The starting design is a nanobody directed at a GreA/GreB family elongation factor from Ramlibacter monticola. Residues are numbered sequentially along each chain, not by an antibody scheme.

Target: MRAPHSGERKLTELDSVRLRKLTAAGAFPQLADILDDAQLLPSHAIPPDVVTMYARFVIRDLKLQRRQILVVCYPADADPSTGSISVLSPAGMGLIGRTVGALAQWTGPGGEETVAQIEGILFQPEATGDYVT

Starting nanobody: QVQLQESGGGLVQAGGSLRLSCAASGSISSFWKVGWYRQAPGKLRELVAAIQEGDLKSYADSVKGRFTISRDNAKNTVYLQMNSLKAEDTAVYYCNAESYRGNEITSYWGQGTQVTVSS

Here is the predicted structure of the unmutated complex.
């Protein structure tokens, strides 16, 4: 048995393949590290409490005690007005692959650190049988 | 507009059991999350158990294996079965339900029911 990575991320194999393309030529080394350390699962086997790509989920900012609904998406679909954040953003990298109850941390624009808890999943494509999103 | 009413609290000996009920004035299937919190004197309110979308259940570590959450959508009722009760389970237990609209989350709370576990 090998020791788990401290990040404790889970990704579908499909999401892993797609996300790896964003790291080509050494781009986004933090994302590459996440992919290298994540537990990879087939889409039908991913637990329903994992933040997968295009899952809709709730976080609580632990400093402000403020909740918000987010989706982690590919950059072309990002739209902050709807809570859709790029996986390449600090928040997207902090959240992708984490489970309900886990903490995520990132440094936002202006240098402010956020520590947030994932409180629940409102929608996960894989849980509805969508293995192609 | 949604009202939640807890029942089933009381005084019980350590090692005993209680079943809490929470009756909702509206359909509980319309909430993304329903559950139970508790607050002991001088402590912060803490999550005990919840049921989320897709019937995903979660429990605080301190109650795993002893407490079971369930719901009956036809009766608009959420239950908490509490077994092997300990003195540290003494608290006011609150029913909670949550909905959302757009990016805003709304919480609804019951008035609470006291559970007291004596040694």
């Amino acid at each position: 048995m090998r020791a788990p990575h401290s990040g404790e991320r889970k990704l579908t194999e499909l999401d892993s393949v797609r996300l790896r393309k964003l790291t080509a030529a050494g781009a986004f080394p933090q994302l590459a590290d996440i992919l290298d350390d994540a537990q990879l699962l087939p889409s039908h086997a991913i637990p329903p409490d994992v933040v997968t790509m295009y899952a809709r989920f709730v976080i609580r900012d632990l400093k402000l005690q403020r909740r918000q609904i987010l989706v982690v998406c590919y950059p072309a679909d990002a739209d902050p007005s709807t809570g859709s954040i790029s996986v390449l953003s600090p928040a997207g990298m902090g959240l992708i692959g984490r489970t309900v109850g886990a903490l995520a941390q990132w440094t936002g624009p202006g240098g402010e650190e956020t520590v947030a808890q994932i409180e629940g999943i409102l929608f996960q494509p894989e849980a509805t049988g969508d293995y192609v999103t | 507009q949604v009202q939640l009413q807890e029942s089933g609290g009381g005084l019980v000996q350590a090692g005993g059991s209680l079943r809490l009920s929470c009756a909702a004035s509206g359909s509980i299937s319309s909430f993304w999350k329903v559950g139970w919190y508790r607050q002991a004197p001088g402590k912060l309110r803490e999550l005990v158990a919840a049921i989320q979308e897709g019937d995903l259940k979660s429990y605080a570590d301190s109650v795993k294996g002893r407490f079971t959450i369930s719901r009956d959508n036809a009766k608009n009722t959420v239950y908490l079965q509490m077994n092997s009760l300990k003195a540290e389970d003494t608290a006011v237990y609150y029913c909670n339900a949550e909905s959302y609209r757009g990016n805003e989350i709304t919480s609804y709370w019951g008035q609470g029911t006291q559970v007291t576990v004596s040694s």

The nanobody sits largely on the target's strands. From CDR3, Y100 and I105 cover a patch formed by target V58, R67, I69 and L122. Nearby, binder E98 and S107 engage target R67, while G102 and N103 hydrogen-bond to target R56. W32 in CDR1 rests on target V58, G120 and L122. From CDR2, Q52 bonds to the backbone of target I121, and L56 lies against target D49.

All structures and binding effects here are computed predictions, not measurements. Each step edits the running best, initially the starting design, and is compared with it.

What does L56T do in CDR2, where the leucine lies against target D49?

Prediction: Binding is weaker. The threonine keeps no lasting contact with the target, probably because its shorter side chain cannot reach as far.

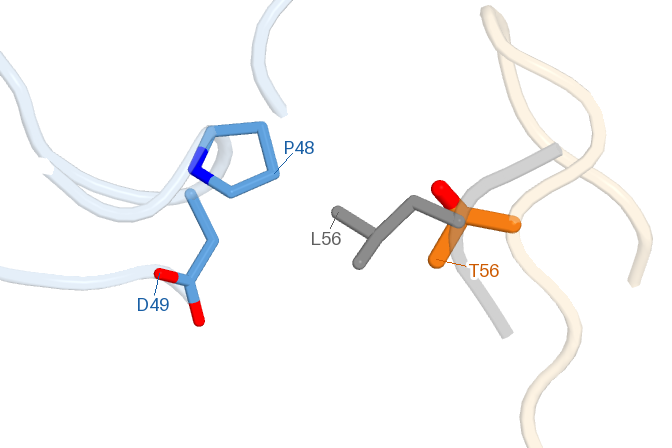
L56T is shown near target P48 and D49, with the old side chain gray, the new one orange and target residues blue. Dashes in these pictures mark polar contacts in a single prediction; only those that persist from model to model count as bonds in the text.

How does W32L fare, replacing the CDR1 tryptophan that covers target V58, G120 and L122?

Prediction: Binding is much weaker, and the nanobody cannot be placed reliably. Leucine is also hydrophobic, but it likely lacks the breadth to span this surface.

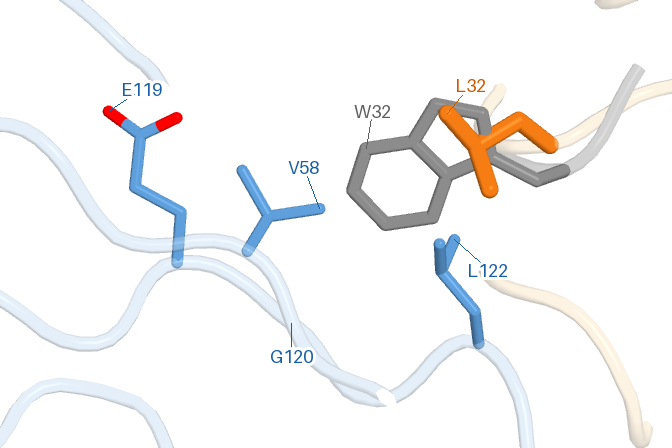
W32L, with the variant laid onto the earlier design's pose, is shown by target V58, E119, G120 and L122.

What follows from S107F, at a CDR3 serine that hydrogen-bonds to target R67?

Prediction: Binding weakens sharply, leaving no trustworthy arrangement of the complex. Phenylalanine cannot make the serine's bond, and its ring may crowd the arginine.

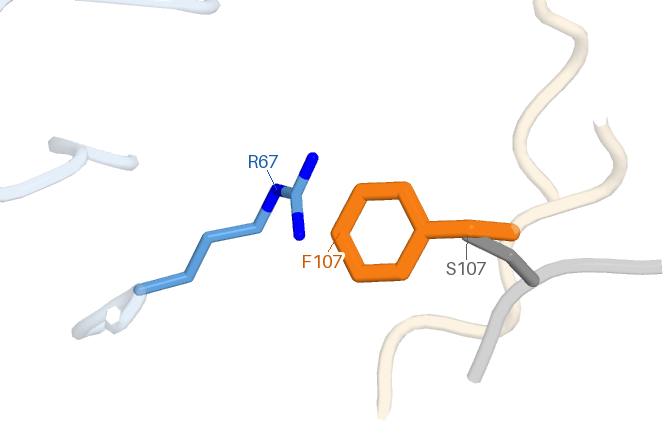
S107F is shown beside target R67.

What about K33N, at a CDR1 lysine that only grazes target E119?

Prediction: Binding is stronger, and K33N is carried into the running best. The asparagine holds no persistent target contact, but binder Q52 gains a hydrogen bond to the backbone of target E119. The benefit may be indirect, with the shorter side chain letting CDR2 settle against that strand.

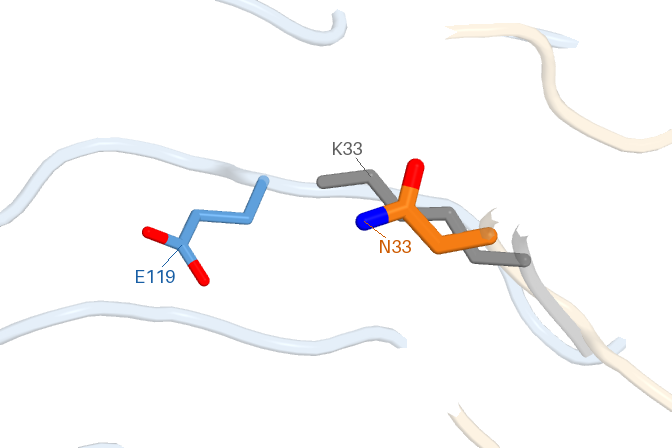
K33N is shown beside target E119.

What happens with Y100V, where the CDR3 tyrosine rests on target I69 and L122?

Prediction: The result is weaker binding. Valine keeps L122 but loses I69, and the nanobody sits differently. It appears to be an incomplete substitute for the tyrosine that bridges them.

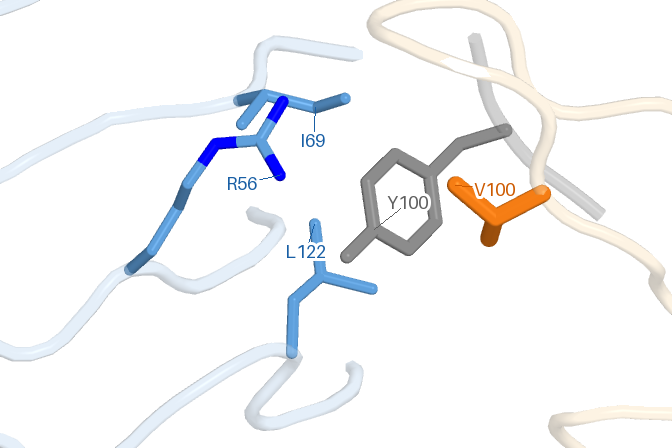
Y100V is shown with target R56, I69 and L122.

What is the effect of G102S, at a CDR3 glycine whose backbone hydrogen-bonds to target R56?

Prediction: Binding weakens. The bond disappears, and serine finds no regular partner on the target. Glycine allows backbone angles that other residues resist, which may be how the loop presents this bond.

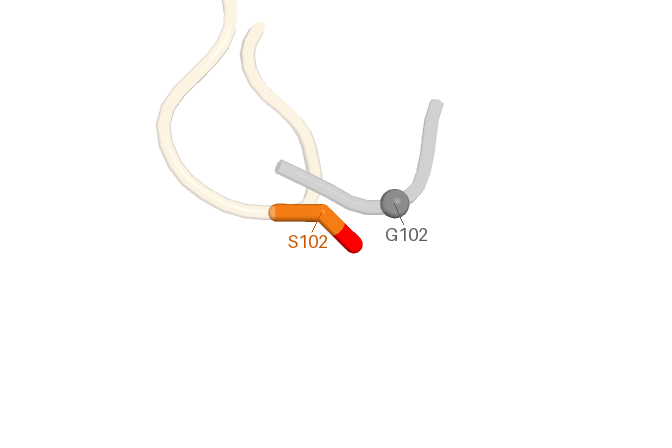
G102S is shown with the old binder laid onto the new pose and no target residue close enough to draw.

How does N103P play out, given that this CDR3 asparagine hydrogen-bonds to target R56 and, in the running best, to the backbone of target T82?

Prediction: Binding is far weaker, with no dependable placement on the target. Proline restricts the backbone and lacks an amide hydrogen, so it may distort the loop.

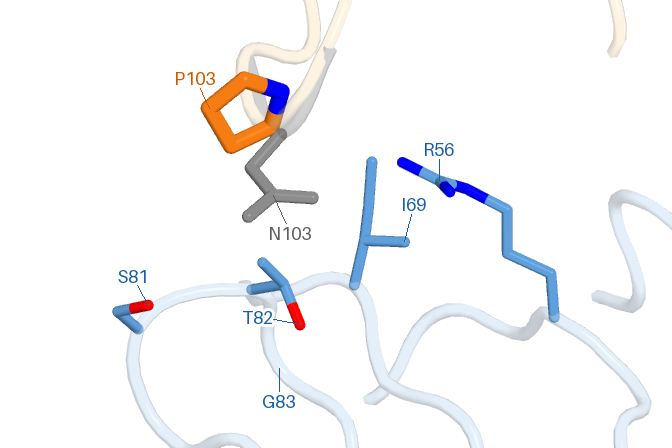
N103P is shown among target R56, I69, S81, T82 and G83.

What comes of I105Y, where the CDR3 isoleucine nestles against target V58, R67 and I69?

Prediction: Much weaker binding follows, and the model cannot settle on a bound position. A long, flat tyrosine probably fits poorly where the compact isoleucine sat.

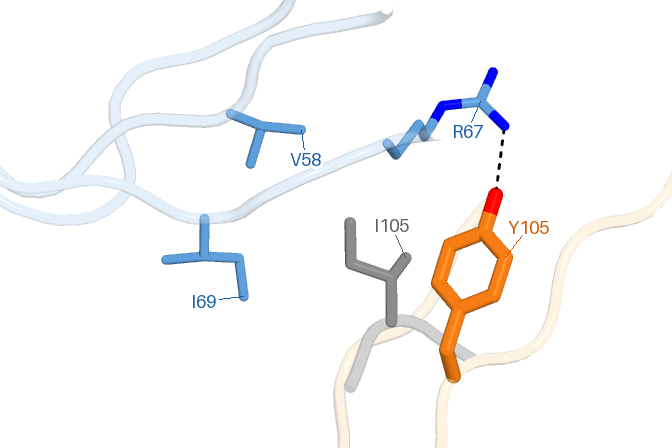
I105Y is shown with target V58, R67 and I69.

What does Y100F do, removing only the hydroxyl from the tyrosine that touches target I69 and L122?

Prediction: Binding is much weaker. Like valine, phenylalanine keeps L122 and loses I69 as the nanobody repositions. Binder W32 loses target V58, and binder Q52 loses its bond to the E119 backbone. Binder Y37 now touches and hydrogen-bonds to target E119, and binder L44 meets target L62, evidently without compensating. The whole tyrosine seems to matter, though the contacts do not explain why phenylalanine costs more than valine.

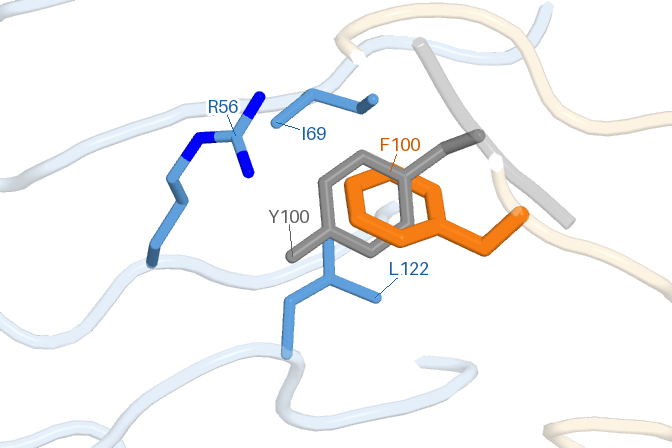
Y100F is shown with target R56, I69 and L122.

How about S107N, at the serine that in the running best just brushes target R67?

Prediction: Binding comes out weaker. Asparagine makes the same glancing contact, so the contacts offer no explanation. Taken with the phenylalanine result, this suggests that a small side chain suits the position.

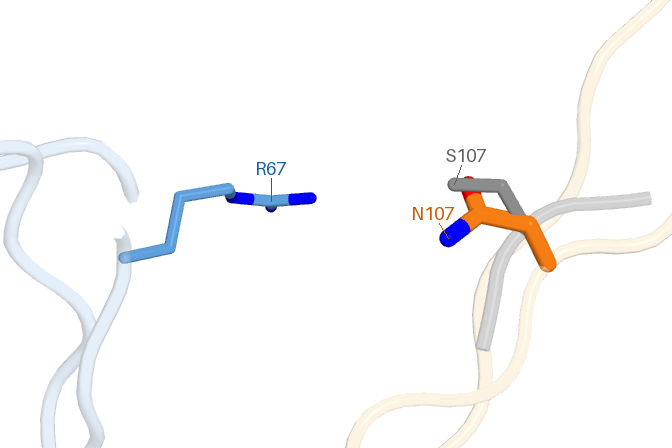
S107N is shown beside target R67.

What happens with L56K, where the leucine now touches both D49 and V100 of the target?

Prediction: Binding is weaker. Lysine lies along D49 and forms a salt bridge with it, but loses V100. An exposed charge pair competes with water and may not repay the lost nonpolar contact. Both lysine and threonine point to a preference for leucine's hydrophobic bulk.

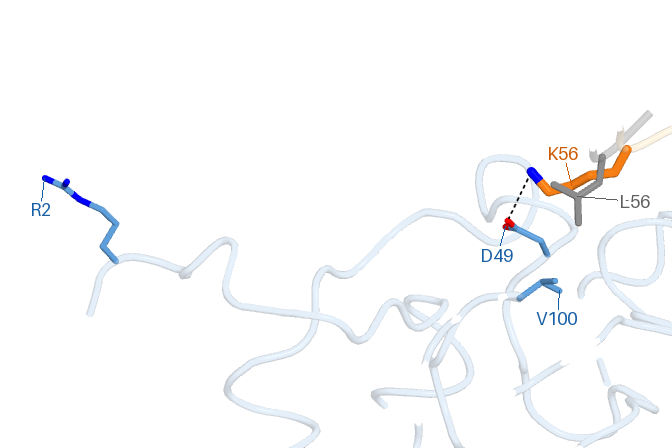
L56K is shown with target R2, D49 and V100.

What is the effect of Y59F, at a CDR2 tyrosine whose backbone hydrogen-bonds to the backbone of target M1?

Prediction: Binding is essentially unchanged, and the running best keeps its tyrosine. Phenylalanine shows no consistent target contact, suggesting that the bond to the target's chain end contributes little.

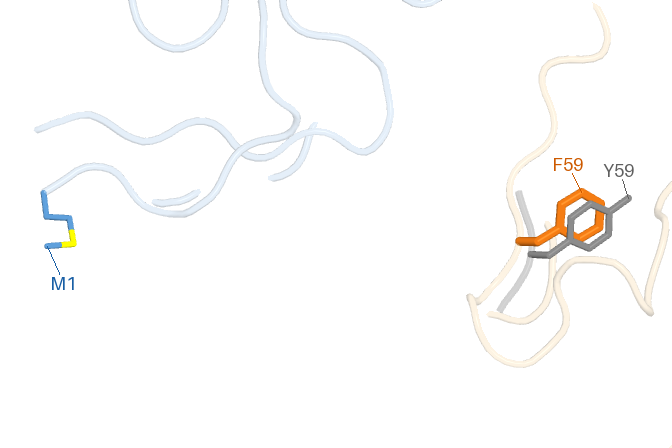
Y59F is shown near target M1.

How does I105S fare, putting a small polar residue where isoleucine meets target V58, R67 and I69?

Prediction: Binding becomes far weaker. Serine loses hold of this patch, and the nanobody moves. Binder Q52 gives up its bond to the target E119 backbone, binder N33 gains one there, and binder Y37 bonds to target R67 and E119. These polar contacts apparently cannot replace a snug hydrophobic fit.

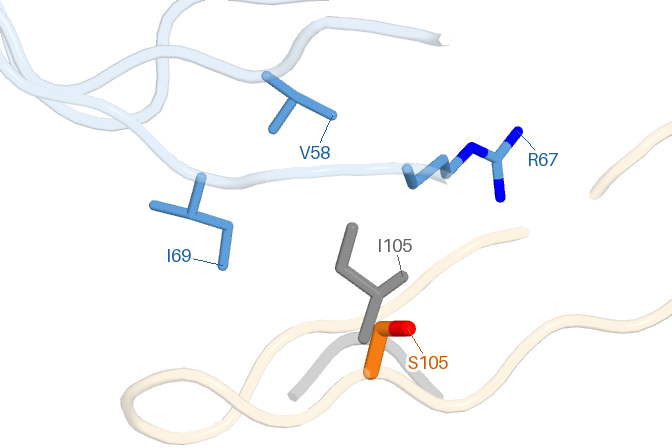
I105S is shown with target V58, R67 and I69.

And I105L, which sets an isomer of isoleucine against the same target V58, R67 and I69?

Prediction: Binding is again much weaker, and no credible complex emerges. Leucine matches in size but branches farther from the backbone. Since tyrosine and serine also lose heavily, the site seems to select for isoleucine's particular shape.

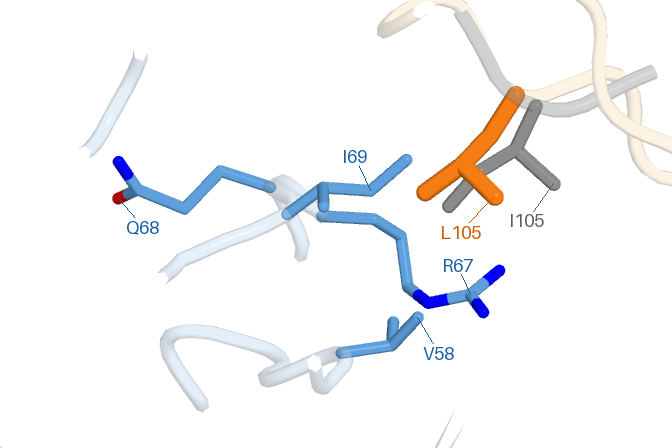
I105L is shown with target V58, R67, Q68 and I69.

What does N103L do to the asparagine that bonds with target R56 and the T82 backbone?

Prediction: Binding strengthens, and N103L joins K33N in the running best. Leucine gives up the hydrogen bonds and settles against target I69, T82 and G83. Covering this surface is probably worth more than polar bonds that water can also supply. The earlier loss with proline therefore more likely reflects its rigidity than the missing bonds.

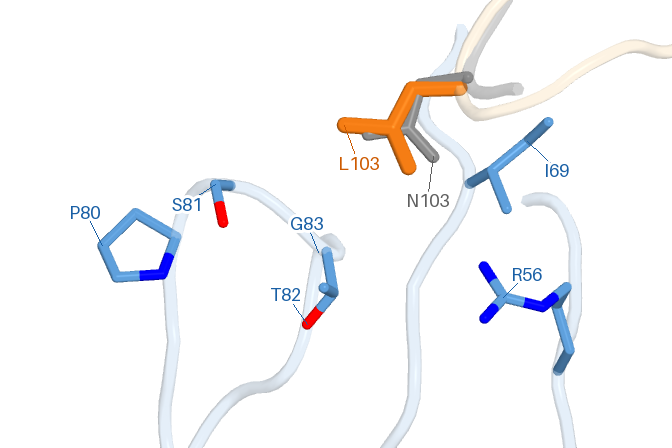
N103L is shown among target R56, I69, P80, S81, T82 and G83.

What follows from Q52L, where the CDR2 glutamine hydrogen-bonds to the backbone of target E119?

Prediction: Binding is much weaker, and the nanobody's position becomes uncertain. Leucine's side chain cannot hydrogen-bond, so it likely leaves a polar group on the target's strand covered but unpaired.

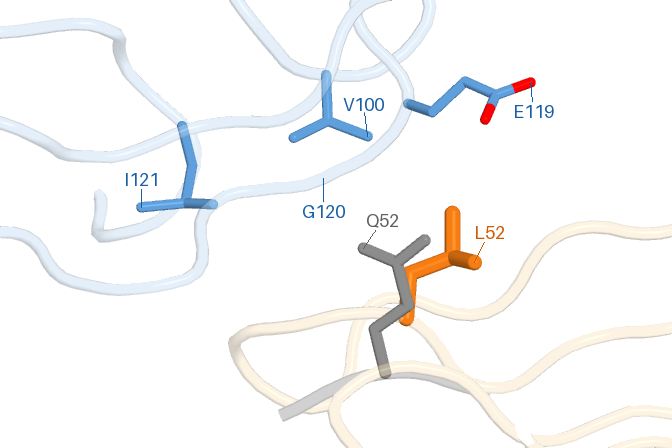
Q52L, with the variant laid onto the earlier design's pose, is shown by target V100, E119, G120 and I121.

What happens with G54Y, at a CDR2 glycine that makes no sustained contact with the target?

Prediction: Stronger binding results, and G54Y enters the running best. The tyrosine lies against target P48, F123, Q124 and A127 and hydrogen-bonds to the Q124 backbone. Its ring and polar tip plausibly suit this previously unused surface, which mixes nonpolar side chains with accessible backbone.

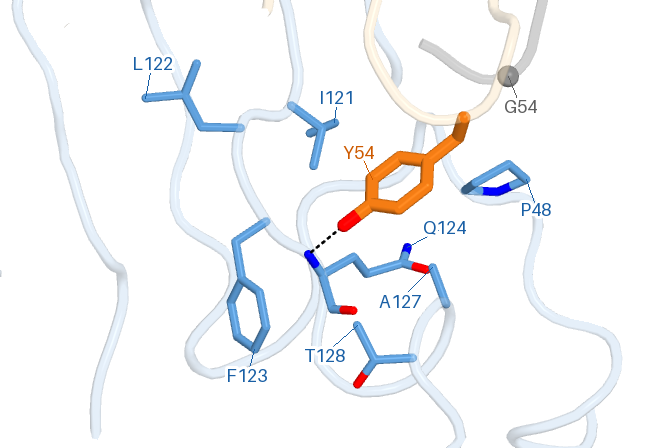
G54Y is shown with target P48, I121, L122, F123, Q124, A127 and T128.

The best design overall carries K33N/G54Y/N103L. Its predicted binding is much stronger than that of the starting design, and its interface is modelled with confidence.

Final nanobody: QVQLQESGGGLVQAGGSLRLSCAASGSISSFWNVGWYRQAPGKLRELVAAIQEYDLKSYADSVKGRFTISRDNAKNTVYLQMNSLKAEDTAVYYCNAESYRGLEITSYWGQGTQVTVSS

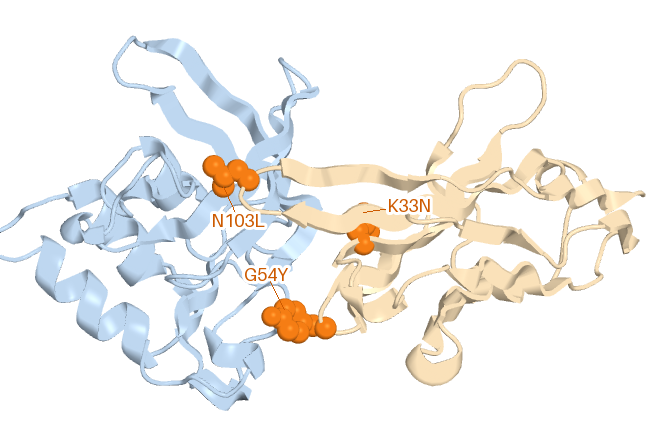
The whole final complex is shown with the target pale blue, the binder pale orange and the side chains that differ from the start as orange spheres.

What does this target want from a binder?

The predictions favor closely fitted cover of target V58, I69 and L122. That means the broad ring of binder W32, the full tyrosine at 100, which also meets target R56 in the final design, and isoleucine at 105. Around this core, they favor leucine at 103 against target I69, T82 and G83, tyrosine at 54 toward target P48, F123, Q124 and A127, and leucine at 56 beside target D49.

Among the polar positions, the models favor glutamine at binder 52 to bond with the target backbone, and asparagine over lysine at neighboring 33. Binder E98 pairs with target R67 and binder E53 touches target L122 in the final design, though neither is tested by an edit.

The predictions argue against replacing binder G102 with serine, putting proline at 103 or enlarging S107. They also warn against assuming that a conservative edit such as Y100F or I105L is harmless, or that a new salt bridge will make up for lost hydrophobic contact.